Biochemist: How does the starting design, an antibody Fv, sit on its target, a bacterial carrier domain-containing protein?

The target sequence is: MEQLDTTIFEALLAVAPEADPAALDPERPFRDQIDIDSVDFLNFVLGLEKRLNISVPDLEYPQLSTLAGCRAFLARAVESC

The starting design is: VH: QVQLQESGPGLVKPSETLSLTCTVSGFSVSSYELHWVRQAPGKGLEWLGVIDKSGKTTYNTPFTSRLTISVDTSKNQFSLKLSSVTAADTAVYYCARTERPTFDHWGQGTLVTVSS VL: EIVLTQSPDFQSVTPKEKVTITCRASQSIFMNLHWYQQKPDQSPKLLIKHISVLDSGIPSRFSGSGSGTDFTLTINSLEAEDAATYYCQQVGPGSITFGQGTKLEIK

The two are predicted to dock like this:
Amino acid sequence: MEQLDTTIFEALLAVAPEADPAALDPERPFRDQIDIDSVDFLNFVLGLEKRLNISVPDLEYPQLSTLAGCRAFLARAVESC
Amino acid sequence: QVQLQESGPGLVKPSETLSLTCTVSGFSVSSYELHWVRQAPGKGLEWLGVIDKSGKTTYNTPFTSRLTISVDTSKNQFSLKLSSVTAADTAVYYCARTERPTFDHWGQGTLVTVSS
Amino acid sequence: EIVLTQSPDFQSVTPKEKVTITCRASQSIFMNLHWYQQKPDQSPKLLIKHISVLDSGIPSRFSGSGSGTDFTLTINSLEAEDAATYYCQQVGPGSITFGQGTKLEIK
């Protein structure tokens, strides 16, 4: 959990450096809380893939729109390795 | 030069199984998510399903009982089987790949007609 | 499942006109809305990805915009070769869906 959170926040801050991860509502979409566009979101996902050496399936992209969704997806993806 | 090419019978009898193969070149079937999409004559695009890089399949809800997508990495091919076909399954069938999740490359499409 | 409804279904257009096609989603979409062009007897061709990013080689007269449930494809000055059917596409939980299509014909 905490290791995954560190990775998520690093990838997020790389595309939205003014974000405050501690202020995020885990259940709300990132786009409703921080200034992130579609290219930033794509680069966020690419950043997760690179940092964790994983591939995110197409159908999982919507789940990654919230912090809670990222935690749930990445917990499953890392354990499968 | 990424290419996808559909092959299979153009005519299938009702109640039989429609079987198509997509042969790919310029990339490995194991490196991309691979989809089947169809288009009935004069109609729009309908997504059928996907096989992901790990071999996991996800099918569009109306097809879950009839559709099988599989991959053959040794031949660099993936395939579609649709059982118990009716005239409503007459369509042009496309294989396609996605990246980020857009369909960046499509096959030419092959018309399959379901008729007695 | 997210349903995409395009408007209009069909439009007869004159070259050099500005054309706007809409795509409305039944639920809010997070950035995974894409546009394809399909000419008769051809495979679909990716036009715009992620709402507003033109694919490589797509003319600048095409643009996309929108958020939430409402998205638009705009052709700023129509060319004759733009006569085609246009589809929006989204990725939702567990499925991919396309709009029903918008056919543009030249007057």

Structural biologist: All the structures and binding effects here are model predictions, not experimental findings. Numbering is sequential along each chain, and binder residues are marked VH or VL.

VH Glu33, Thr98 and Pro101 gather around target Asp58, while VH Arg100 reaches toward target Leu42, Leu46 and Glu49. Target Leu59 lies against VH Thr58 and VL Val91 and Ile96. In CDR-L1, VL Ser28, Phe30 and Met31 cover a patch around target Arg31, Ser38 and Phe41.

Biochemist: Call the best design so far the parent. Does histidine in place of VH Thr98, with glutamate in place of VH Arg100, hurt its binding?

Structural biologist: Both lie in CDR-H3. The threonine hydrogen-bonds to target Asp58. The arginine rests on target Leu42 and Leu46, forms a salt bridge with Glu49 and hydrogen-bonds to Tyr61. Yes, predicted binding suffers badly, and no reliable pose emerges. Histidine may crowd target Asp58, and glutamate may repel Glu49, but their effects cannot be separated.

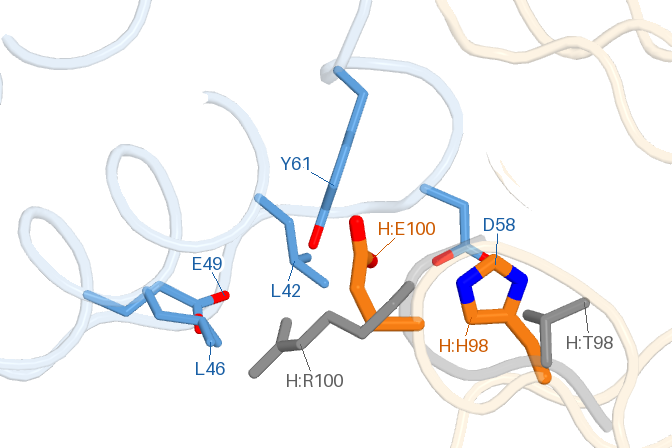
Histidine in place of VH Thr98 and glutamate in place of VH Arg100 are overlaid on the parent's pose near target Glu49, Asp58 and Tyr61, with old side chains gray, new ones orange and target residues blue. Dashes in these pictures mark polar contacts in a single prediction; a bond that most other predictions lack is treated as absent in the text.

Biochemist: If the parent carried histidine in place of VH Thr98 and leucine in place of VL Phe30, would binding get stronger?

Structural biologist: That phenylalanine touches target Pro29, Arg31, Phe41 and Ser65. No, binding is predicted to weaken greatly. The variant cannot be placed with confidence, so any cost of losing the ring is conjecture.

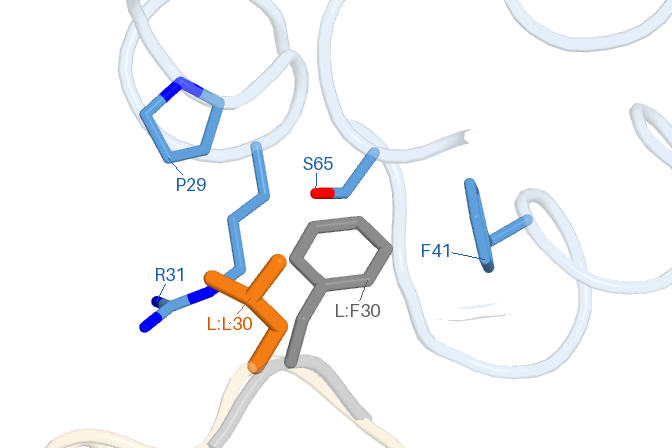
Leucine in place of VL Phe30 is shown with target Pro29, Arg31, Phe41 and Ser65.

Biochemist: Would asparagine in place of both VH Arg100 and VL Gly94 be a step backward?

Structural biologist: The arginine supplies the bridge to target Glu49, while the glycine only grazes target Leu59. No, the prediction is more like standing still. VH Asn100 loses the bridge but keeps target Leu42 and the Tyr61 hydrogen bond, and VL Asn94 stays peripheral. VH His35 gains a hydrogen bond to target Asp58, which may compensate.

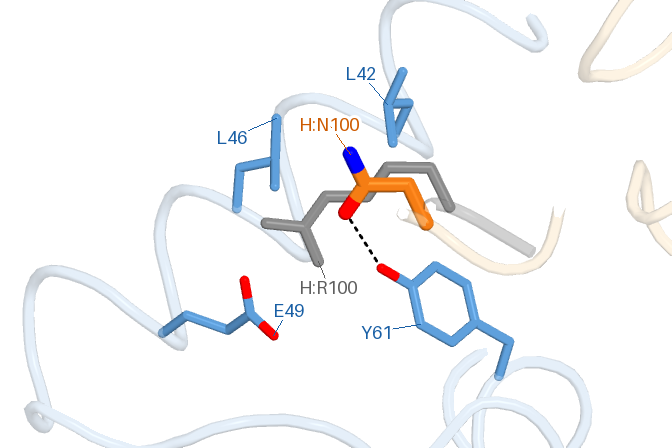
Asparagine in place of VH Arg100 is shown with target Leu42, Leu46, Glu49 and Tyr61.

Biochemist: Does leucine in place of VH Thr58, with histidine in place of VH Thr98, hurt binding?

Structural biologist: These threonines contact target Leu59 and Asp58, respectively. Yes, computed binding falls sharply, leaving no trustworthy pose. All three variants with VH His98 fare very poorly, which suggests the ring is too bulky there, though it never appears alone.

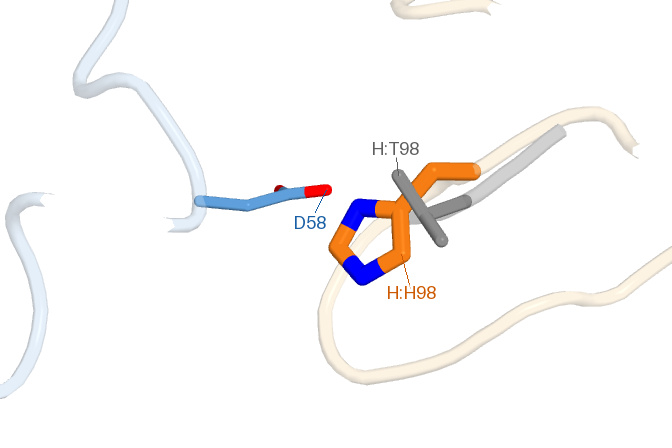
Histidine in place of VH Thr98 is overlaid on the parent's pose beside target Asp58.

Biochemist: With just methionine in place of VH Arg100, would binding get stronger?

Structural biologist: Arginine offers both packing against the target leucines and polar bonds to Glu49 and Tyr61. No, it is expected to weaken instead. Methionine keeps target Leu42 and Leu46 but makes neither polar bond, so hydrophobic contact alone seems insufficient.

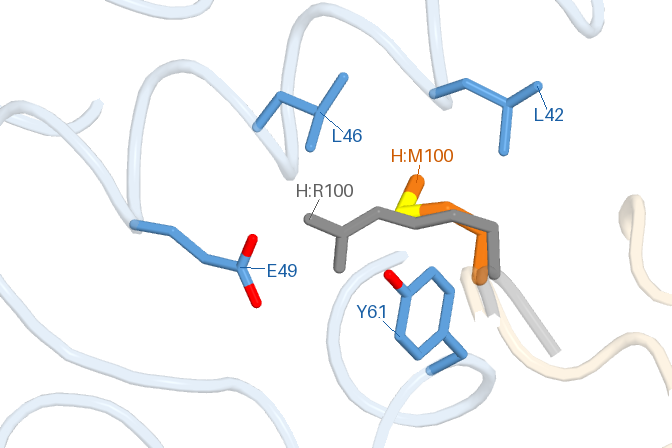
Methionine in place of VH Arg100 is shown with target Leu42, Leu46, Glu49 and Tyr61.

Biochemist: Would asparagine in place of VH Asp52 be a step backward?

Structural biologist: This CDR-H2 aspartate just brushes target Pro57. Yes, modelled binding worsens. Asparagine makes equally little contact, while VL Met31 loses touch with target Ile36 and Asp37. The local contacts don't explain the result.

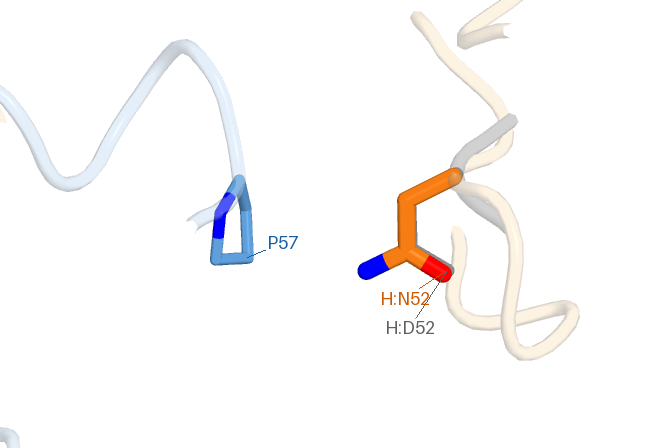
Asparagine in place of VH Asp52 is shown beside target Pro57.

Biochemist: Does glycine in place of VH Arg100, with tyrosine in place of VL Phe30, hurt binding?

Structural biologist: The old residues cover separate target patches, around Leu46 and Phe41. Yes, it hurts severely in the prediction, and the pose is uncertain. Glycine removes a whole side chain and may loosen CDR-H3, while tyrosine adds a hydroxyl that needs room. Either could be responsible.

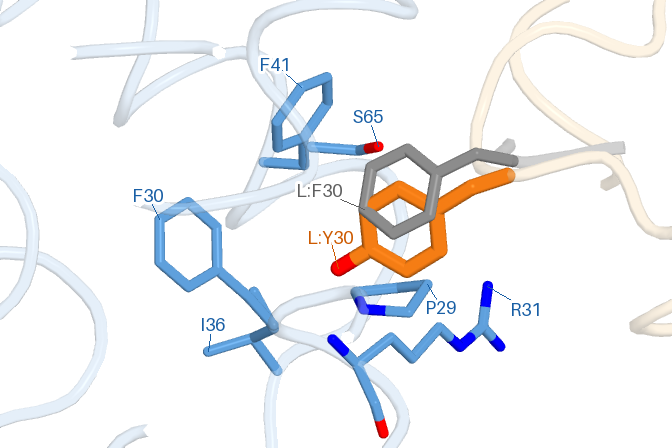
Tyrosine in place of VL Phe30 is shown with target Pro29, Arg31, Ile36, Phe41 and Ser65.

Biochemist: If the parent carried leucine in place of VL Val91, would it bind more strongly?

Structural biologist: That CDR-L3 valine lies against target Leu59 and Pro62. No, predicted binding stays about the same. Leucine keeps target Leu59 and trades Pro62 for Asp58, apparently an even exchange.

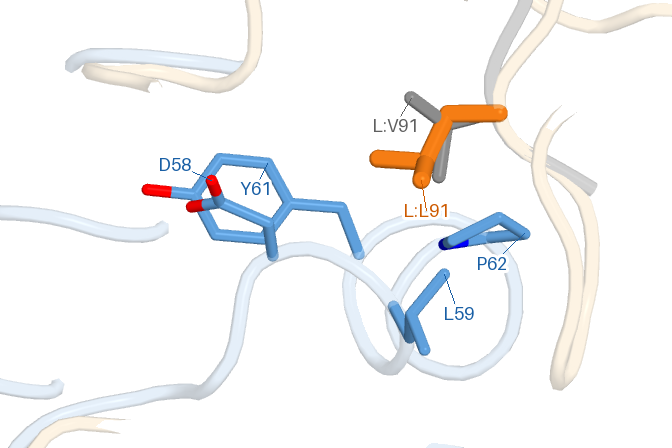
Leucine in place of VL Val91 is shown with target Asp58, Leu59, Tyr61 and Pro62.

Biochemist: Would tyrosine in place of VL Asn32 set the binder back?

Structural biologist: The asparagine, in CDR-L1, hardly reaches target Pro62. No, computed binding holds level. Tyrosine meets target Phe41, Tyr61 and Pro62 and hydrogen-bonds to the Tyr61 backbone. It is unclear why those added contacts bring no gain.

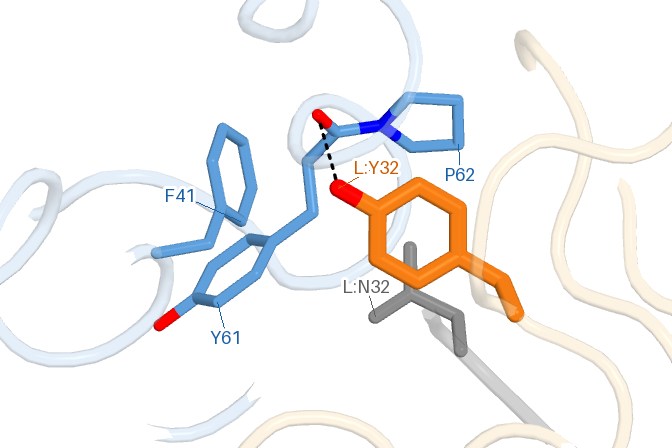
Tyrosine in place of VL Asn32 is shown with target Phe41, Tyr61 and Pro62.

Biochemist: Does phenylalanine in place of VH Arg100, with isoleucine in place of VL Val91, hurt binding?

Structural biologist: The arginine bonds to target Glu49 and Tyr61, and the valine touches target Leu59 and Pro62. Yes, predicted binding drops. Phenylalanine contacts target Leu42, Asp58 and Tyr61 without polar bonds, isoleucine keeps only Leu59, and contacts shift elsewhere. This fits a preference for polarity at VH position 100, though both replacements may contribute.

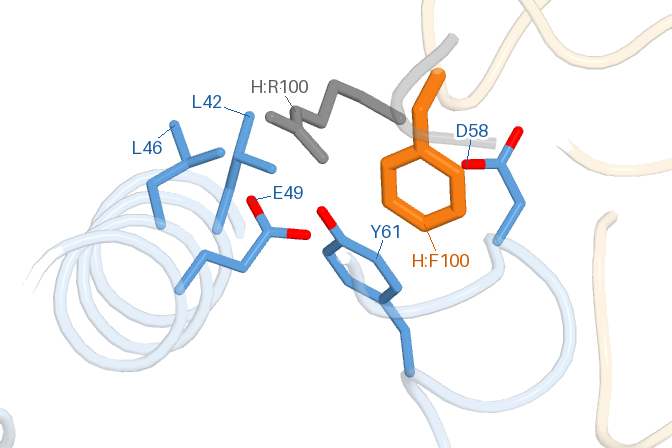
Phenylalanine in place of VH Arg100 is shown with target Leu42, Glu49, Asp58 and Tyr61.

Biochemist: Would binding strengthen with histidine in place of VL Phe30 and glutamate in place of VL Val91?

Structural biologist: Both old residues cover hydrophobic target side chains, including Phe41 and Leu59, respectively. No, it is predicted to become far weaker, with no dependable pose. Burying a charge beside target Leu59 could be costly, as could the more polar ring.

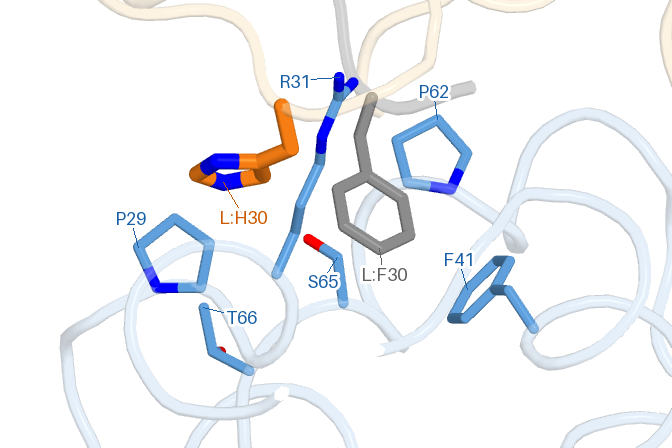
Histidine in place of VL Phe30 is shown with target Pro29, Arg31, Phe41 and Ser65.

Biochemist: Would asparagine in place of VL Ser95 be a step backward?

Structural biologist: This CDR-L3 serine only skims target Leu59. No, modelled binding stays much as it is. Asparagine is just as marginal, which probably explains the tolerance, although VL Met31 loses contact with target Ile36.

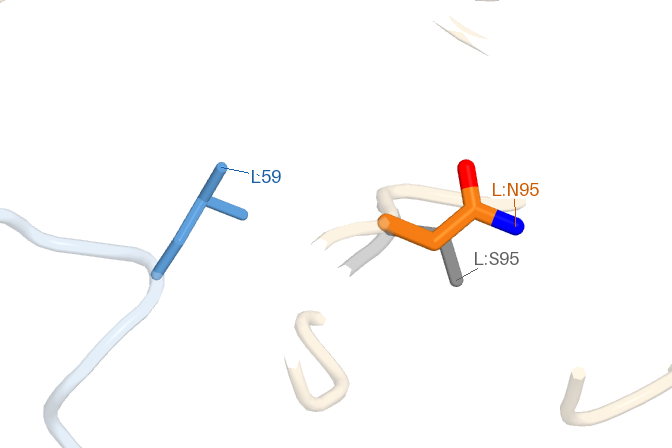
Asparagine in place of VL Ser95 is shown beside target Leu59.

Biochemist: Does isoleucine in place of VH Glu33 hurt binding?

Structural biologist: This CDR-H1 glutamate lies against target Pro57 and Asp58 and hydrogen-bonds to the Asp58 backbone, despite their like charges. Yes, the predicted loss is large, and no convincing pose remains. Isoleucine's side chain cannot make that bond, which probably matters more than relieving the repulsion.

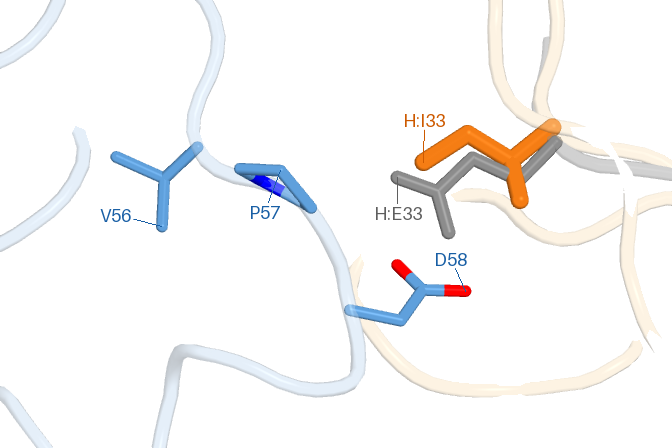
Isoleucine in place of VH Glu33 is overlaid on the parent's pose near target Val56, Pro57 and Asp58.

Biochemist: If the parent carried lysine in place of VH Arg100, would binding get stronger?

Structural biologist: The parent is still the starting design, with arginine contacting target Leu42, Leu46, Glu49 and Tyr61. No, expected binding is about the same. Lysine retains the salt bridge and touches target Leu42 and Tyr61, so a long, positive side chain seems an adequate substitute.

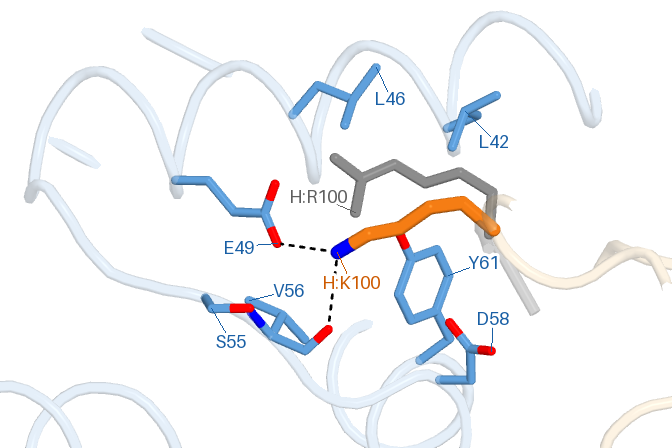
Lysine in place of VH Arg100 is shown with target Leu42, Leu46, Glu49 and Tyr61.

Biochemist: Would phenylalanine in place of VL Met31 be a step backward?

Structural biologist: The methionine sits against target Ile36, Asp37, Ser38 and Phe41. No, it is a predicted step forward. Phenylalanine exchanges target Ile36 for Arg31 and keeps the others, while VL His50 takes over contact with target Leu42 from VH Arg100. A rigid ring may fill the space beside target Phe41 better than a flexible chain. This variant becomes the parent.

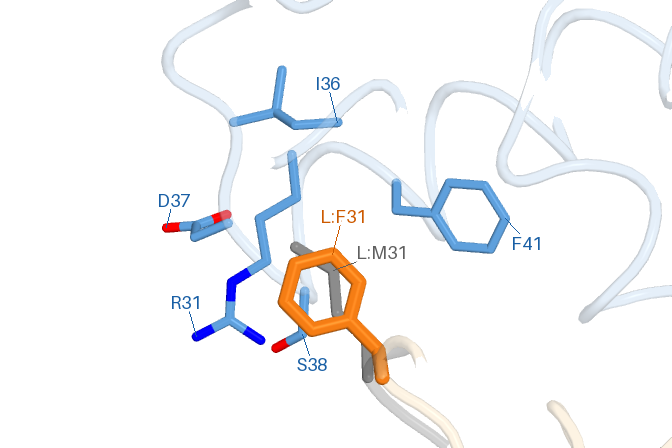
Phenylalanine in place of VL Met31 is shown with target Arg31, Ile36, Asp37, Ser38 and Phe41.

Biochemist: Does leucine in place of VH Pro101 hurt this parent's binding?

Structural biologist: That CDR-H3 proline rests on target Asp58 and Tyr61. No, it is predicted to help. Leucine keeps both contacts and adds a hydrogen bond from its own backbone to target Asp58, plausibly because it has the amide hydrogen that proline lacks. Among other shifts, VL Pro93 replaces VL Val91 against target Pro62. VH Leu101 is carried forward with VL Phe31.

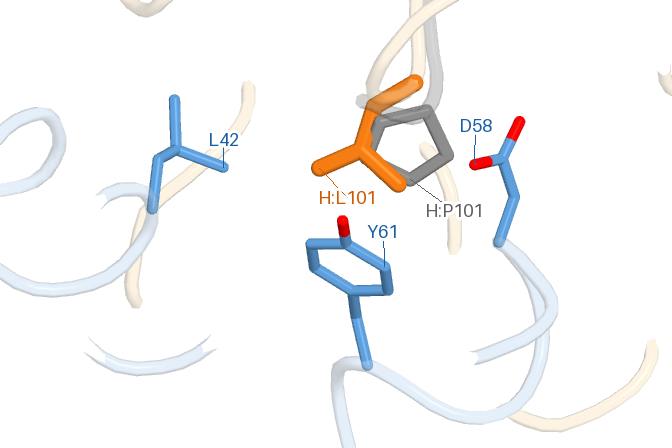
Leucine in place of VH Pro101 is shown with target Leu42, Asp58 and Tyr61.

Biochemist: With histidine in place of VH Arg100 and aspartate in place of VL Ile29, would binding get stronger?

Structural biologist: In this parent, the arginine only grazes target Asp58 and Tyr61, and the isoleucine's backbone hydrogen-bonds to target Arg31. Yes, computed binding strengthens. Histidine settles against target Leu42 and Leu46, and aspartate forms a salt bridge with target Arg31. CDR-L1 contacts also rearrange: VL Phe31 gains target Ser65 and a backbone hydrogen bond to Ser38, VL Phe30 leaves target Arg31 and Phe41 for Pro62, and VL Ser28 loses its bond to target Arg31. The charge pairing, the restored packing or both may account for the gain. Both replacements are kept.

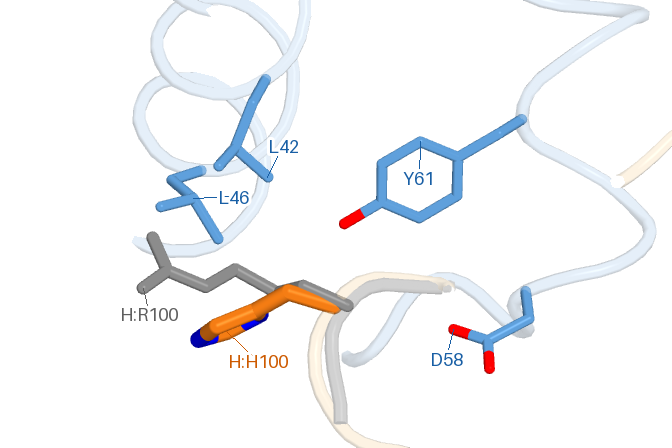
Histidine in place of VH Arg100 is shown with target Leu42, Leu46, Asp58 and Tyr61.

Biochemist: Which design is best overall?

Structural biologist: The one with VH His100 and Leu101 and VL Asp29 and Phe31, which is predicted to bind far better than the start and has a confidently modelled interface.

Its sequence is: VH: QVQLQESGPGLVKPSETLSLTCTVSGFSVSSYELHWVRQAPGKGLEWLGVIDKSGKTTYNTPFTSRLTISVDTSKNQFSLKLSSVTAADTAVYYCARTEHLTFDHWGQGTLVTVSS VL: EIVLTQSPDFQSVTPKEKVTITCRASQSDFFNLHWYQQKPDQSPKLLIKHISVLDSGIPSRFSGSGSGTDFTLTINSLEAEDAATYYCQQVGPGSITFGQGTKLEIK

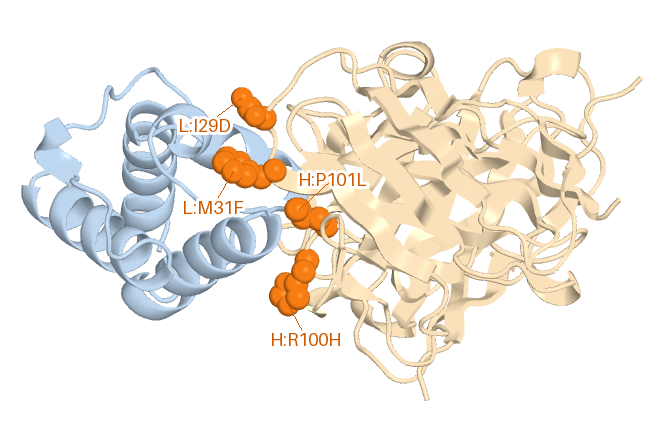
The whole final complex is shown with the target pale blue, the binder pale orange and the side chains that differ from the start as orange spheres.

Biochemist: What does this target want from a binder?

Structural biologist: The predictions favor hydrogen bonds around target Asp58, from VH Glu33, the small polar VH Thr98 and the backbone of VH Leu101. Target Leu59 suits hydrophobic cover, with valine or leucine at VL position 91. CDR-L1 does best with an aromatic VL Phe31 beside target Phe41. An acidic VL Asp29 facing target Arg31 is favored together with VH His100 on target Leu42 and Leu46, though neither is assessed alone. In the starting design, VH position 100 also accepts lysine and, in a paired variant, asparagine.

The predictions argue against isoleucine at VH position 33, asparagine at VH position 52 and a purely hydrophobic side chain at VH position 100. With less certainty, because the evidence comes from pairs, they also disfavor histidine at VH position 98, glycine or glutamate at VH position 100, glutamate at VL position 91, and replacing VL Phe30.